User: The site on this target, arsenate reductase from Bacillota, has a cysteine in one of its loops, with a tyrosine, a proline and two threonines close by in sequence. What is the starting point for a binder here?

Advisor: The target chain, possibly one domain of the full protein, is: MKPEVTFFTYPTCTSCKKAKQLLDEKPVEVHERRFFKEKPTPEEVRWLAARLPGGVRDLLSTRSRRYKELGLAERELTDDELVELLAAEPGLWRRPVVVRGDQVVVGYDPASLEELLRVGE
The starting minibinder, 64 residues long, is: SGDEEDVKEAVKELVELLKKGDYKTARDMLDMVGEQDNPAARIAYRIMEKIYKKYMKLYKLKNQ

Co-folded model of the target and the binder:
Amino acid sequence: MKPEVTFFTYPTCTSCKKAKQLLDEKPVEVHERRFFKEKPTPEEVRWLAARLPGGVRDLLSTRSRRYKELGLAERELTDDELVELLAAEPGLWRRPVVVRGDQVVVGYDPASLEELLRVGE
Amino acid sequence: SGDEEDVKEAVKELVELLKKGDYKTARDMLDMVGEQDNPAARIAYRIMEKIYKKYMKLYKLKNQ
């Protein structure tokens, strides 16, 4: 049975398309998760955050229009508040997010993605 | 041709959100697509923006 990879993505995302090309080169089964069609739950956000060095803040795109509109740079938000915000606001996410087992890669990072996708040496 | 499929998928997702009445998520998606700097996103945004504005105009008239 091929290893399974969850690929959080949305249409027209250039970084996501580059990541998809790497995924397609490997003998893995890809399950696409569309951010806007099936919003991550707070529980899923916490699960991802627990596996990232910077926690929930590693999921947050500080360059997005939505981040600026909400004035998030001027607010002191707890991790719990950020979890709820990310679950409610797909536009705030860094993308893509690729998950295999307990490994999580955020953004298009070819070296990290190649390591995550390594299938048995 | 992969760009054409990206545009179609983005438009389809927006329309599905609008038909469900999830206007907040639809607006969030529109804004996110508009932030992307690539040809498929630019085409998708133009189409999506027109559809979104049409739905919101009808929604506002219905709720006055």
């Amino acid at each position: 049975m091929k290893p399974e990879v969850t690929f959080f993505t949305y249409p027209t995302c250039t970084s996501c398309k580059k990541a998809k090309q790497l995924l397609d080169e490997k003998p893995v089964e890809v399950h696409e998760r569309r951010f806007f069609k099936e919003k991550p739950t707070p529980e899923e956000v916490r699960w991802l955050a627990a596996r990232l060095p910077g926690g929930v803040r590693d999921l947050l795109s500080t360059r997005s229009r939505r981040y600026k509109e909400l004035g998030l740079a001027e607010r002191e938000l707890t991790d719990d508040e950020l979890v709820e915000l990310l679950a409610a606001e797909p536009g705030l996410w860094r993308r893509p997010v690729v998950v295999r087992g307990d490994q999580v890669v955020v953004g298009y990072d070819p070296a990290s993605l190649e390591e995550l996708l390594r299938v048995g040496e | 041709s992969g760009d054409e499929e990206d545009v179609k998928e983005a438009v389809k997702e927006l329309v599905e959100l609008l038909k469900k009445g999830d206007y907040k998520t639809a607006r969030d998606m529109l804004d996110m697509v508009g932030e992307q700097d690539n040809p498929a996103a630019r085409i998708a945004y133009r189409i999506m923006e027109k559809i979104y504005k049409k739905y919101m105009k009808l929604y506002k008239l219905k709720n006055q």
The cysteine is the target's Cys13, in a loop with Tyr10, Pro11 and Thr12. Around it lie basic residues (Lys17, Arg34, Lys37, Lys39, Arg65, Arg66, Arg95), greasy Phe36 and acidic Glu69 and Glu89. The binder lays helices 1 and 2 and the loop after them against this surface. Every structure and every verdict on binding here is inferred by computation; nothing has been measured.

User: Start with helix 1. What do D6S and E13H do together?

Advisor: The mutant ranks lower, so the incumbent stays. The binder's Asp6 pairs with the target's Lys17 and Glu13 with Arg34; both salt bridges go. Ser6 keeps only a hydrogen bond to the backbone of Thr12, and His13 rests on Arg34 and Lys37. Losing two negative charges beside basic residues probably hurts, though the swaps can't be separated.

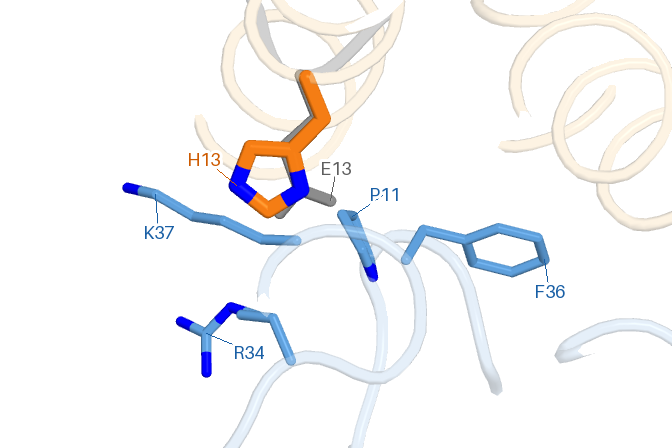
Close-up of E13H, with the old side chain gray, the new one orange and the target's Pro11, Arg34, Phe36 and Lys37 blue. In every panel, a dashed line is a polar contact in that particular model; the discussion ignores those that don't recur across predictions.

User: What if position 13 becomes aromatic, with E13Y, alongside D28F on helix 2?

Advisor: This pair scores far below the incumbent, which is kept. Glu13 had its salt bridge to the target's Arg34, while Asp28 sat near Glu89, a like charge. The mutant's predicted placement is too uncertain to read new contacts from, so the cause stays open.

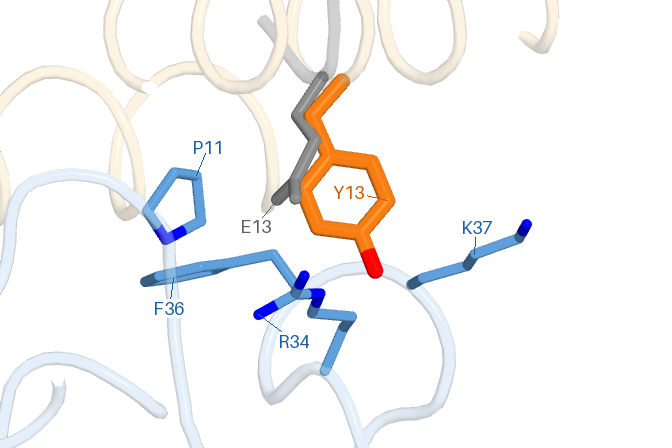
Close-up of E13Y beside the target's Pro11, Arg34, Phe36 and Lys37.

User: And T25Y with E35Q, both on helix 2?

Advisor: The calculation disfavors it, and the incumbent holds. Tyr25 still lies on the target's Phe36 and Lys39 but gives up Thr25's hydrogen bond to Lys39. Gln35 keeps Glu35's hydrogen bond to the backbone of Arg65 and loses touch with Ser64. Asp31's salt bridge to Arg65 disappears too. Weaker polar pairing may be the reason, but neither swap is isolated.

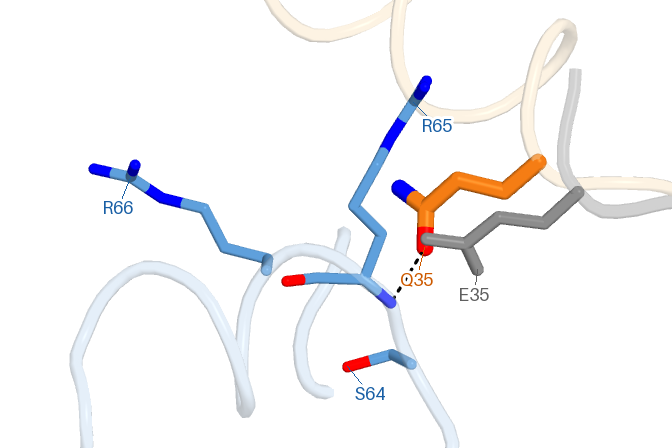
Close-up of E35Q near the target's Ser64, Arg65 and Arg66.

User: E35Q again, now with D6L?

Advisor: Expected to be a weaker binder, so this mutant is also dropped. Leu6 gains packing on the target's Thr14 and keeps Thr12 and Lys17, but Asp6's salt bridge to Lys17 is gone, and so is Asp3's. Gln35 behaves as it did before. A greasy side chain probably can't replace an acid next to a lysine.

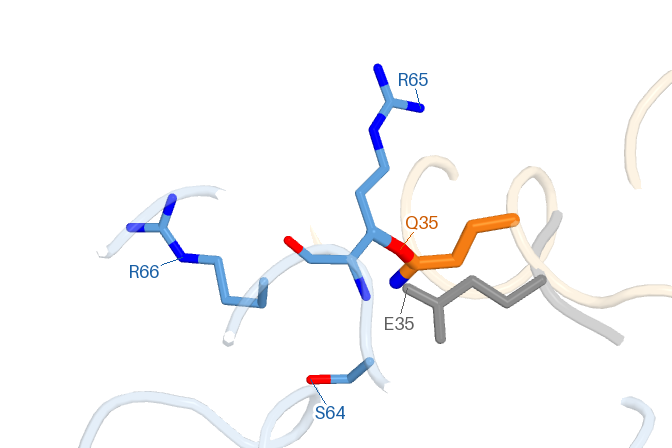
Close-up of E35Q in its second pairing, with the target's Ser64, Arg65 and Arg66.

User: How about G34K at the end of helix 2 and A40S on helix 3?

Advisor: It makes no real difference to the ranking, and the incumbent stays. Neither Gly34 nor Lys34 holds a steady contact with the target, and residue 40 only grazes Thr12 as alanine or serine. With so little touching, a flat result is unsurprising.

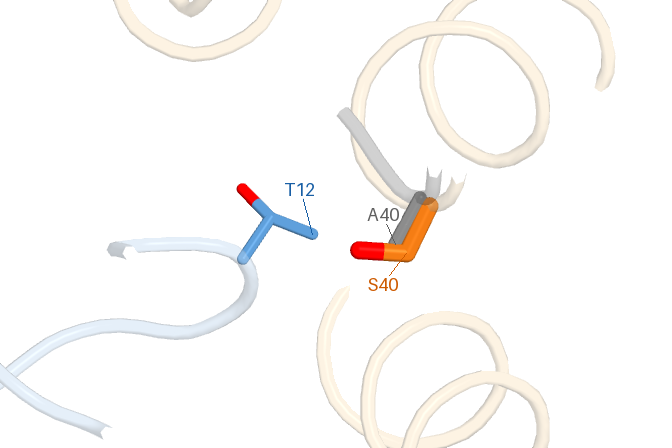
Close-up of A40S and the target's Thr12.

User: D3P on helix 1 removes a charge, and L58K adds one on helix 3. Does that matter?

Advisor: The pair is predicted to be harmless, about level with the incumbent, which is retained. Asp3's salt bridge to the target's Lys17 is lost, leaving Pro3 with only a glancing touch, though the backbone of the binder's Ser1 now hydrogen-bonds to that lysine. Residue 58 has no steady target contact either way. The bridge from Asp3 may therefore be dispensable.

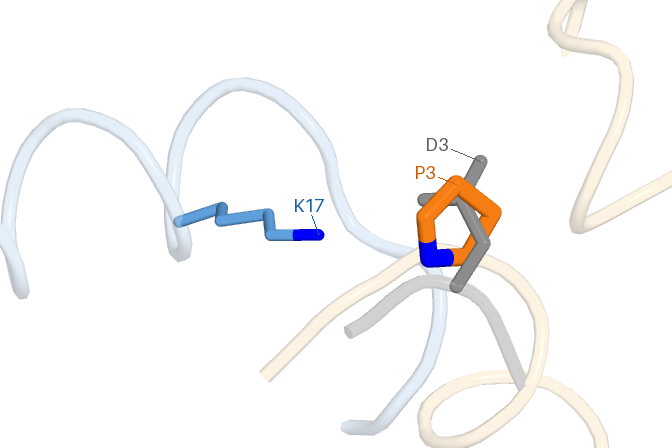
Close-up of D3P by the target's Lys17.

User: Back to helix 2: K24R and D28S?

Advisor: The mutant ranks higher and becomes the incumbent. Arg24 keeps Lys24's salt bridge to the target's Glu89 and also packs on it. Asp28 had faced Glu89 with a like charge; Ser28 instead hydrogen-bonds to Glu89 and to the backbone of Gly91. Removing that repulsion likely helps, but the gain belongs to the pair.

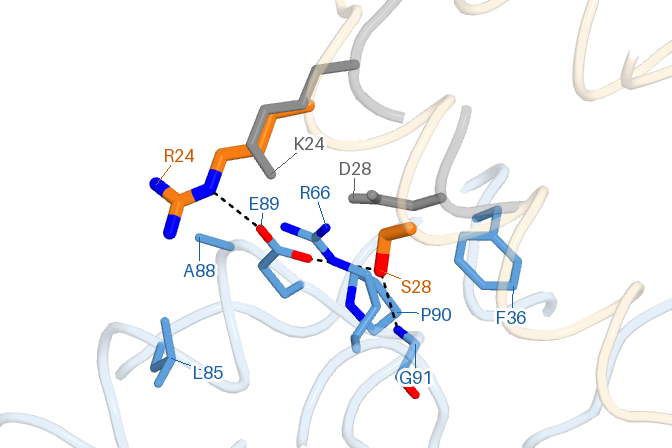
Close-up of K24R and D28S with the target's Phe36, Arg66, Leu85, Ala88, Glu89, Pro90 and Gly91.

User: Does the new arginine tolerate R24Q, with D22F in the loop before helix 2?

Advisor: No, this combination is far below the incumbent and is rejected. Asp22's salt bridge to the target's Lys39 and Arg24's to Glu89 both vanish, and neither Phe22 nor Gln24 finds a steady contact. Two lost charge pairs are a plausible cause.

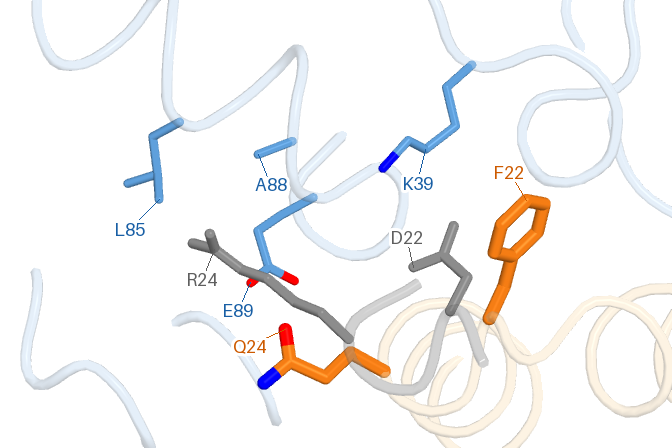
Close-up of D22F and R24Q with the target's Lys39, Leu85, Ala88 and Glu89.

User: Try E13F with R24K, which restores the original lysine.

Advisor: The calculation strongly disfavors it, leaving the incumbent in place. Phe13 packs on the target's Pro11, Arg34 and Lys37, more than Glu13 does, yet loses the salt bridge to Arg34. Lys24 still packs on Glu89 but no longer forms a salt bridge with it. Extra packing apparently doesn't make up for the missing charge pairs.

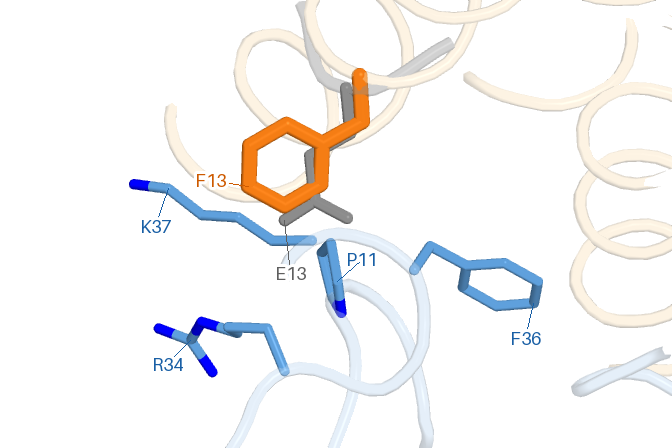
Close-up of E13F near the target's Pro11, Arg34, Phe36 and Lys37.

User: What about R24H with S28K, which moves the positive charge along the helix?

Advisor: It is predicted to be badly harmful, and the incumbent survives. His24 has no steady contact with the target. Lys28 does form a salt bridge to Glu89 and hydrogen-bonds to the backbone of Ala88, but Ser28's bond to the backbone of Gly91 is lost. A charge pair at 28 seems a poor substitute for one at 24, although the two swaps came together.

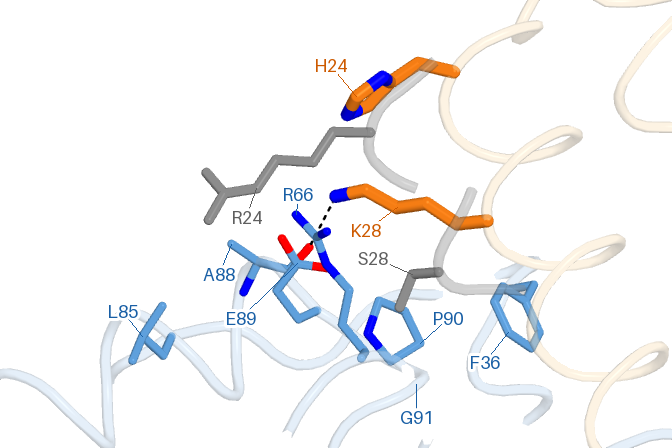
Close-up of R24H and S28K with the target's Phe36, Arg66, Leu85, Ala88, Glu89, Pro90 and Gly91.

User: D22Y and M32K, then: an aromatic in the loop and a charge in the middle of helix 2?

Advisor: That mutant ranks far lower, so nothing changes. Tyr22 has no steady contact where Asp22 paired with the target's Lys39. Lys32 still packs on Tyr10, Phe36, Gly91 and Arg95, as Met32 did, and adds a hydrogen bond to the backbone of Gly91, but it brings a positive charge close to Arg95. That repulsion may contribute.

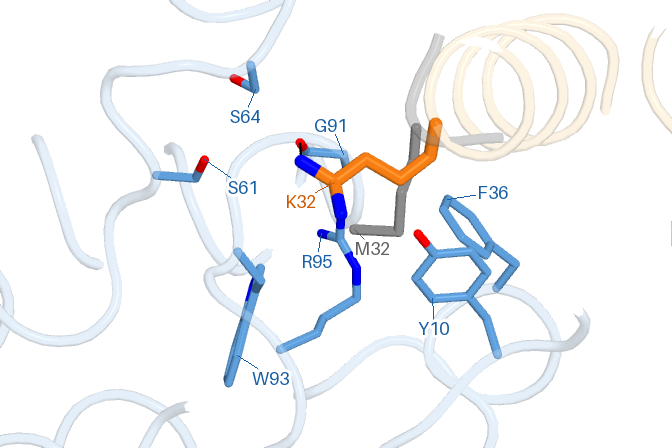
Close-up of M32K with the target's Tyr10, Phe36, Ser61, Ser64, Gly91, Trp93 and Arg95.

User: G34A and Q36D, where helix 2 runs into its loop?

Advisor: Favored by the calculation: this mutant is the new incumbent. Gln36 packed on and hydrogen-bonded to the target's Tyr10; Asp36 keeps both, reaches Thr12 and Cys13, and forms a salt bridge with Arg95. Ala34 packs on Arg65, where Gly34 offered a backbone hydrogen bond. The new acid near an arginine is a likely contributor, but Ala34 could share the credit.

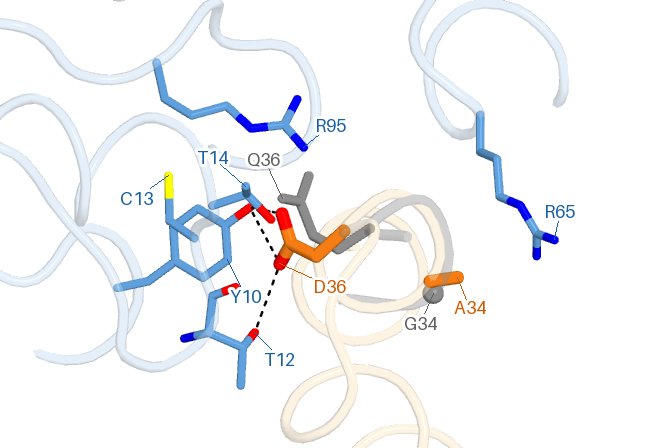
Close-up of G34A and Q36D with the target's Tyr10, Thr12, Cys13, Thr14, Arg65 and Arg95.

User: Then is that acid essential? Take D36L with Y45D on helix 3.

Advisor: Apparently not, since the mutant scores about level; the incumbent is kept. Leu36 packs on the target's Thr12 and Cys13 but drops the hydrogen bonds and the salt bridge to Arg95. Tyr45 only grazed Arg65, and Asp45 has no steady contact. The contacts alone don't explain why so much polar loss costs so little.

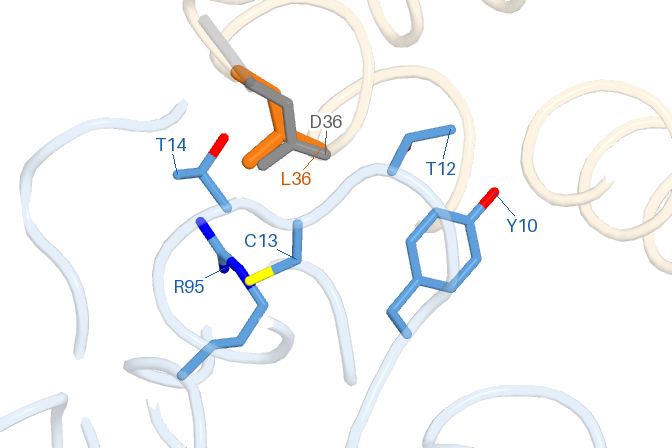
Close-up of D36L with the target's Tyr10, Thr12, Cys13, Thr14 and Arg95.

User: What happens when helix 2 is trimmed with M32A and helix 3 with A41G?

Advisor: The mutant is expected to be a stronger binder and takes over as the incumbent. Oddly, it touches less: Ala32 keeps the target's Tyr10 and Phe36 but leaves Gly91 and Arg95, while its backbone hydrogen-bonds to Tyr10. Gly41 merely brushes Thr12, on which Ala41 packed. Perhaps a smaller side chain fits better at 32, but the contacts don't settle it.

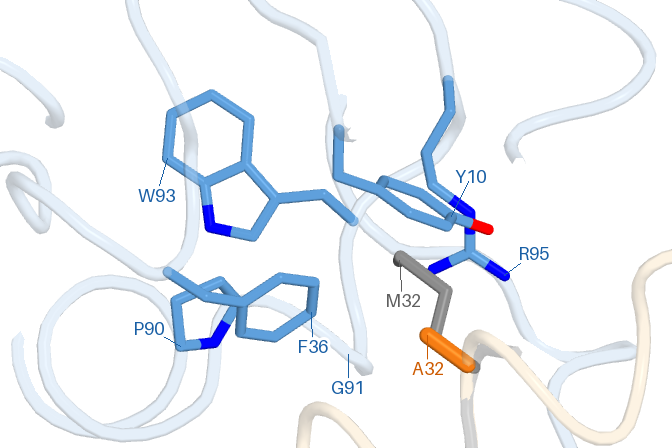
Close-up of M32A with the target's Tyr10, Phe36, Pro90, Gly91, Trp93 and Arg95.

User: E49K and I51K put two lysines on helix 3. Any effect?

Advisor: Hardly any; the ranking is about equal and the incumbent remains. Neither position has a steady target contact before or after, which fits the neutral result.

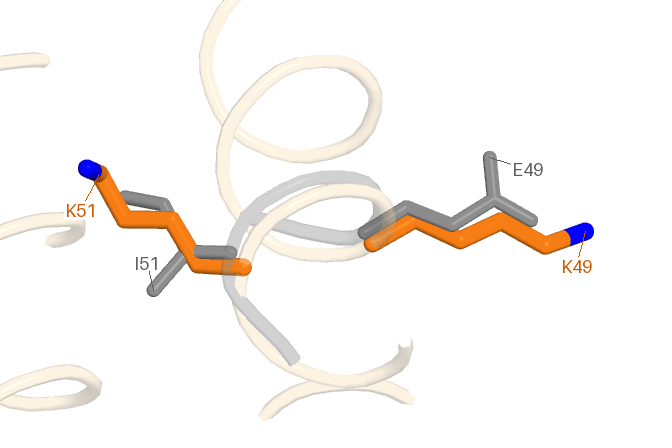
Close-up of E49K and I51K, with no target residue near enough to be drawn.

User: Does a longer acid work at position 6, using D6E with Y45I?

Advisor: It comes out as neutral, so the incumbent stays. Glu6 preserves Asp6's salt bridge to the target's Lys17 and packs on Thr12 and Lys17 instead of Pro11. Ile45 loses Tyr45's hydrogen bond to Arg65. Keeping the negative charge at 6 may be what matters there.

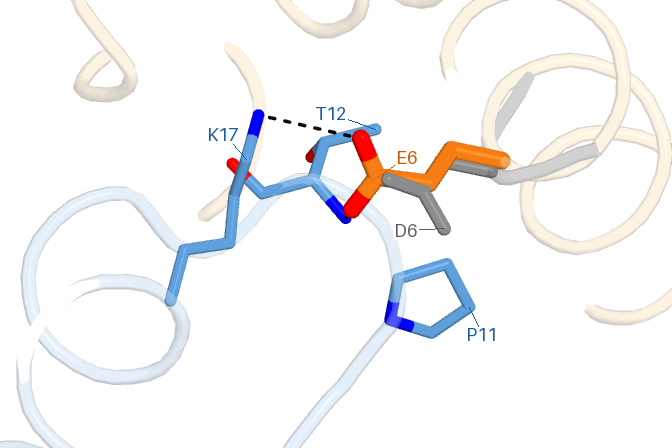
Close-up of D6E with the target's Pro11, Thr12 and Lys17.

User: S28N and A32G are both subtle. Do they pass?

Advisor: They rank lower as a pair, and the incumbent is retained. Asn28 keeps Ser28's hydrogen bonds to the target's Glu89 and the backbone of Gly91, and adds packing on Phe36. Gly32 keeps its backbone bond to Tyr10 but loses Ala32's packing on Tyr10 and Phe36. Asp31's salt bridge to Arg66 also goes. The missing nonpolar contact is one possible reason.

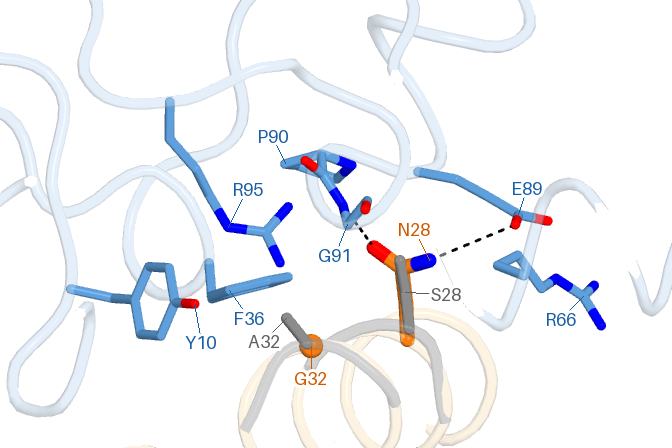
Close-up of S28N and A32G with the target's Tyr10, Phe36, Arg66, Glu89, Pro90, Gly91 and Arg95.

User: E9I and R27Y each remove a charge. How does that pair do?

Advisor: No better and no worse, so the incumbent holds. Ile9 still packs on the target's Pro11 without Glu9's salt bridge to Arg34. Arg27 had a salt bridge to Glu69 but sat near Arg65 and Arg66; Tyr27 hydrogen-bonds to Arg65 and Glu69 and packs on Arg66. Tyrosine's mix of ring and polar group may offset the lost charge.

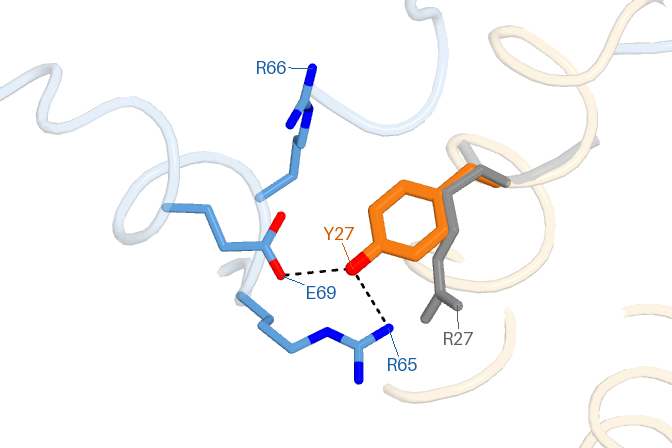
Close-up of R27Y with the target's Arg65, Arg66 and Glu69.

User: And L17N on helix 1 with A32Y on helix 2?

Advisor: It falls far below the incumbent, which stands. Tyr32 gathers many contacts, among them the target's Tyr10, Phe36, Pro90, Trp93 and Arg95, and Asn17 hydrogen-bonds to the backbone of Phe36. Yet Ser28's bond to Glu89 and Asp31's salt bridge to Arg66 are lost. A bulky ring at 32 may disturb its neighbors.

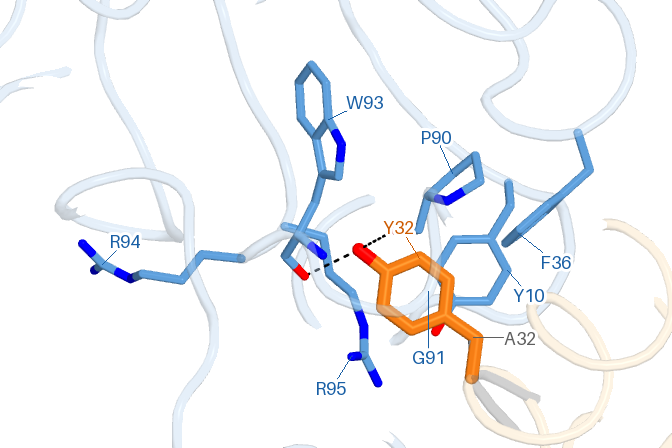
Close-up of A32Y with the target's Tyr10, Phe36, Pro90, Gly91, Trp93, Arg94 and Arg95.

User: Which design is best overall, and what does it carry?

Advisor: It is the incumbent from M32A and A41G, with K24R, D28S, G34A and Q36D beneath them. It ranks far higher than the start, by prediction only. Its sequence is: SGDEEDVKEAVKELVELLKKGDYRTARSMLDAVAEDDNPAGRIAYRIMEKIYKKYMKLYKLKNQ

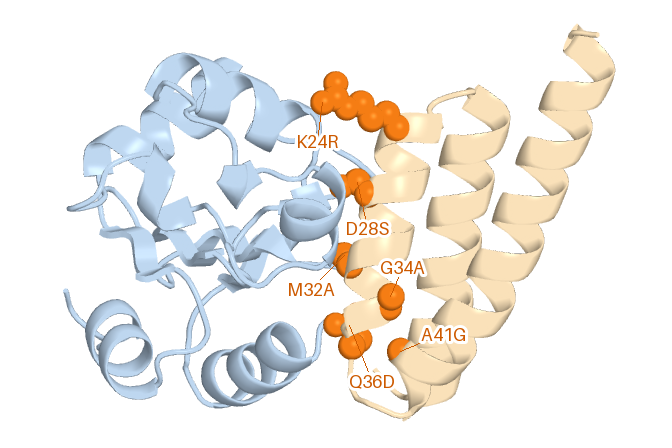
The whole final complex, with the target pale blue, the binder pale orange and the side chains that differ from the start shown as orange spheres.

User: So what does this target want from a binder?

Advisor: The predictions favor acids facing its basic patches. At 13, keep glutamate for Arg34: histidine, tyrosine and phenylalanine all sit in lower-ranked pairs. At 6, either acid serves for Lys17, while serine and leucine appear in losing pairs. Glu35, by Ser64 and Arg65, is best left alone, as is Asp22, near Lys39, where aromatics accompany large drops.

Opposite Glu89, the predictions favor arginine at 24 and a small polar serine at 28, and advise against an acid at 28. At 32, against Tyr10 and Phe36, they favor small, nonpolar alanine; glycine, lysine and tyrosine all coincide with losses. Aspartate at 36 came in with a gain, but leucine matched it, so its charge isn't clearly required.

Positions 3, 9 and 27 look tolerant, as do 49, 51 and 58 away from the interface. More contacts don't guarantee a better rank, as Phe13 and Tyr32 show. Because every mutant paired two swaps, each of these lessons is a lean, not a proof.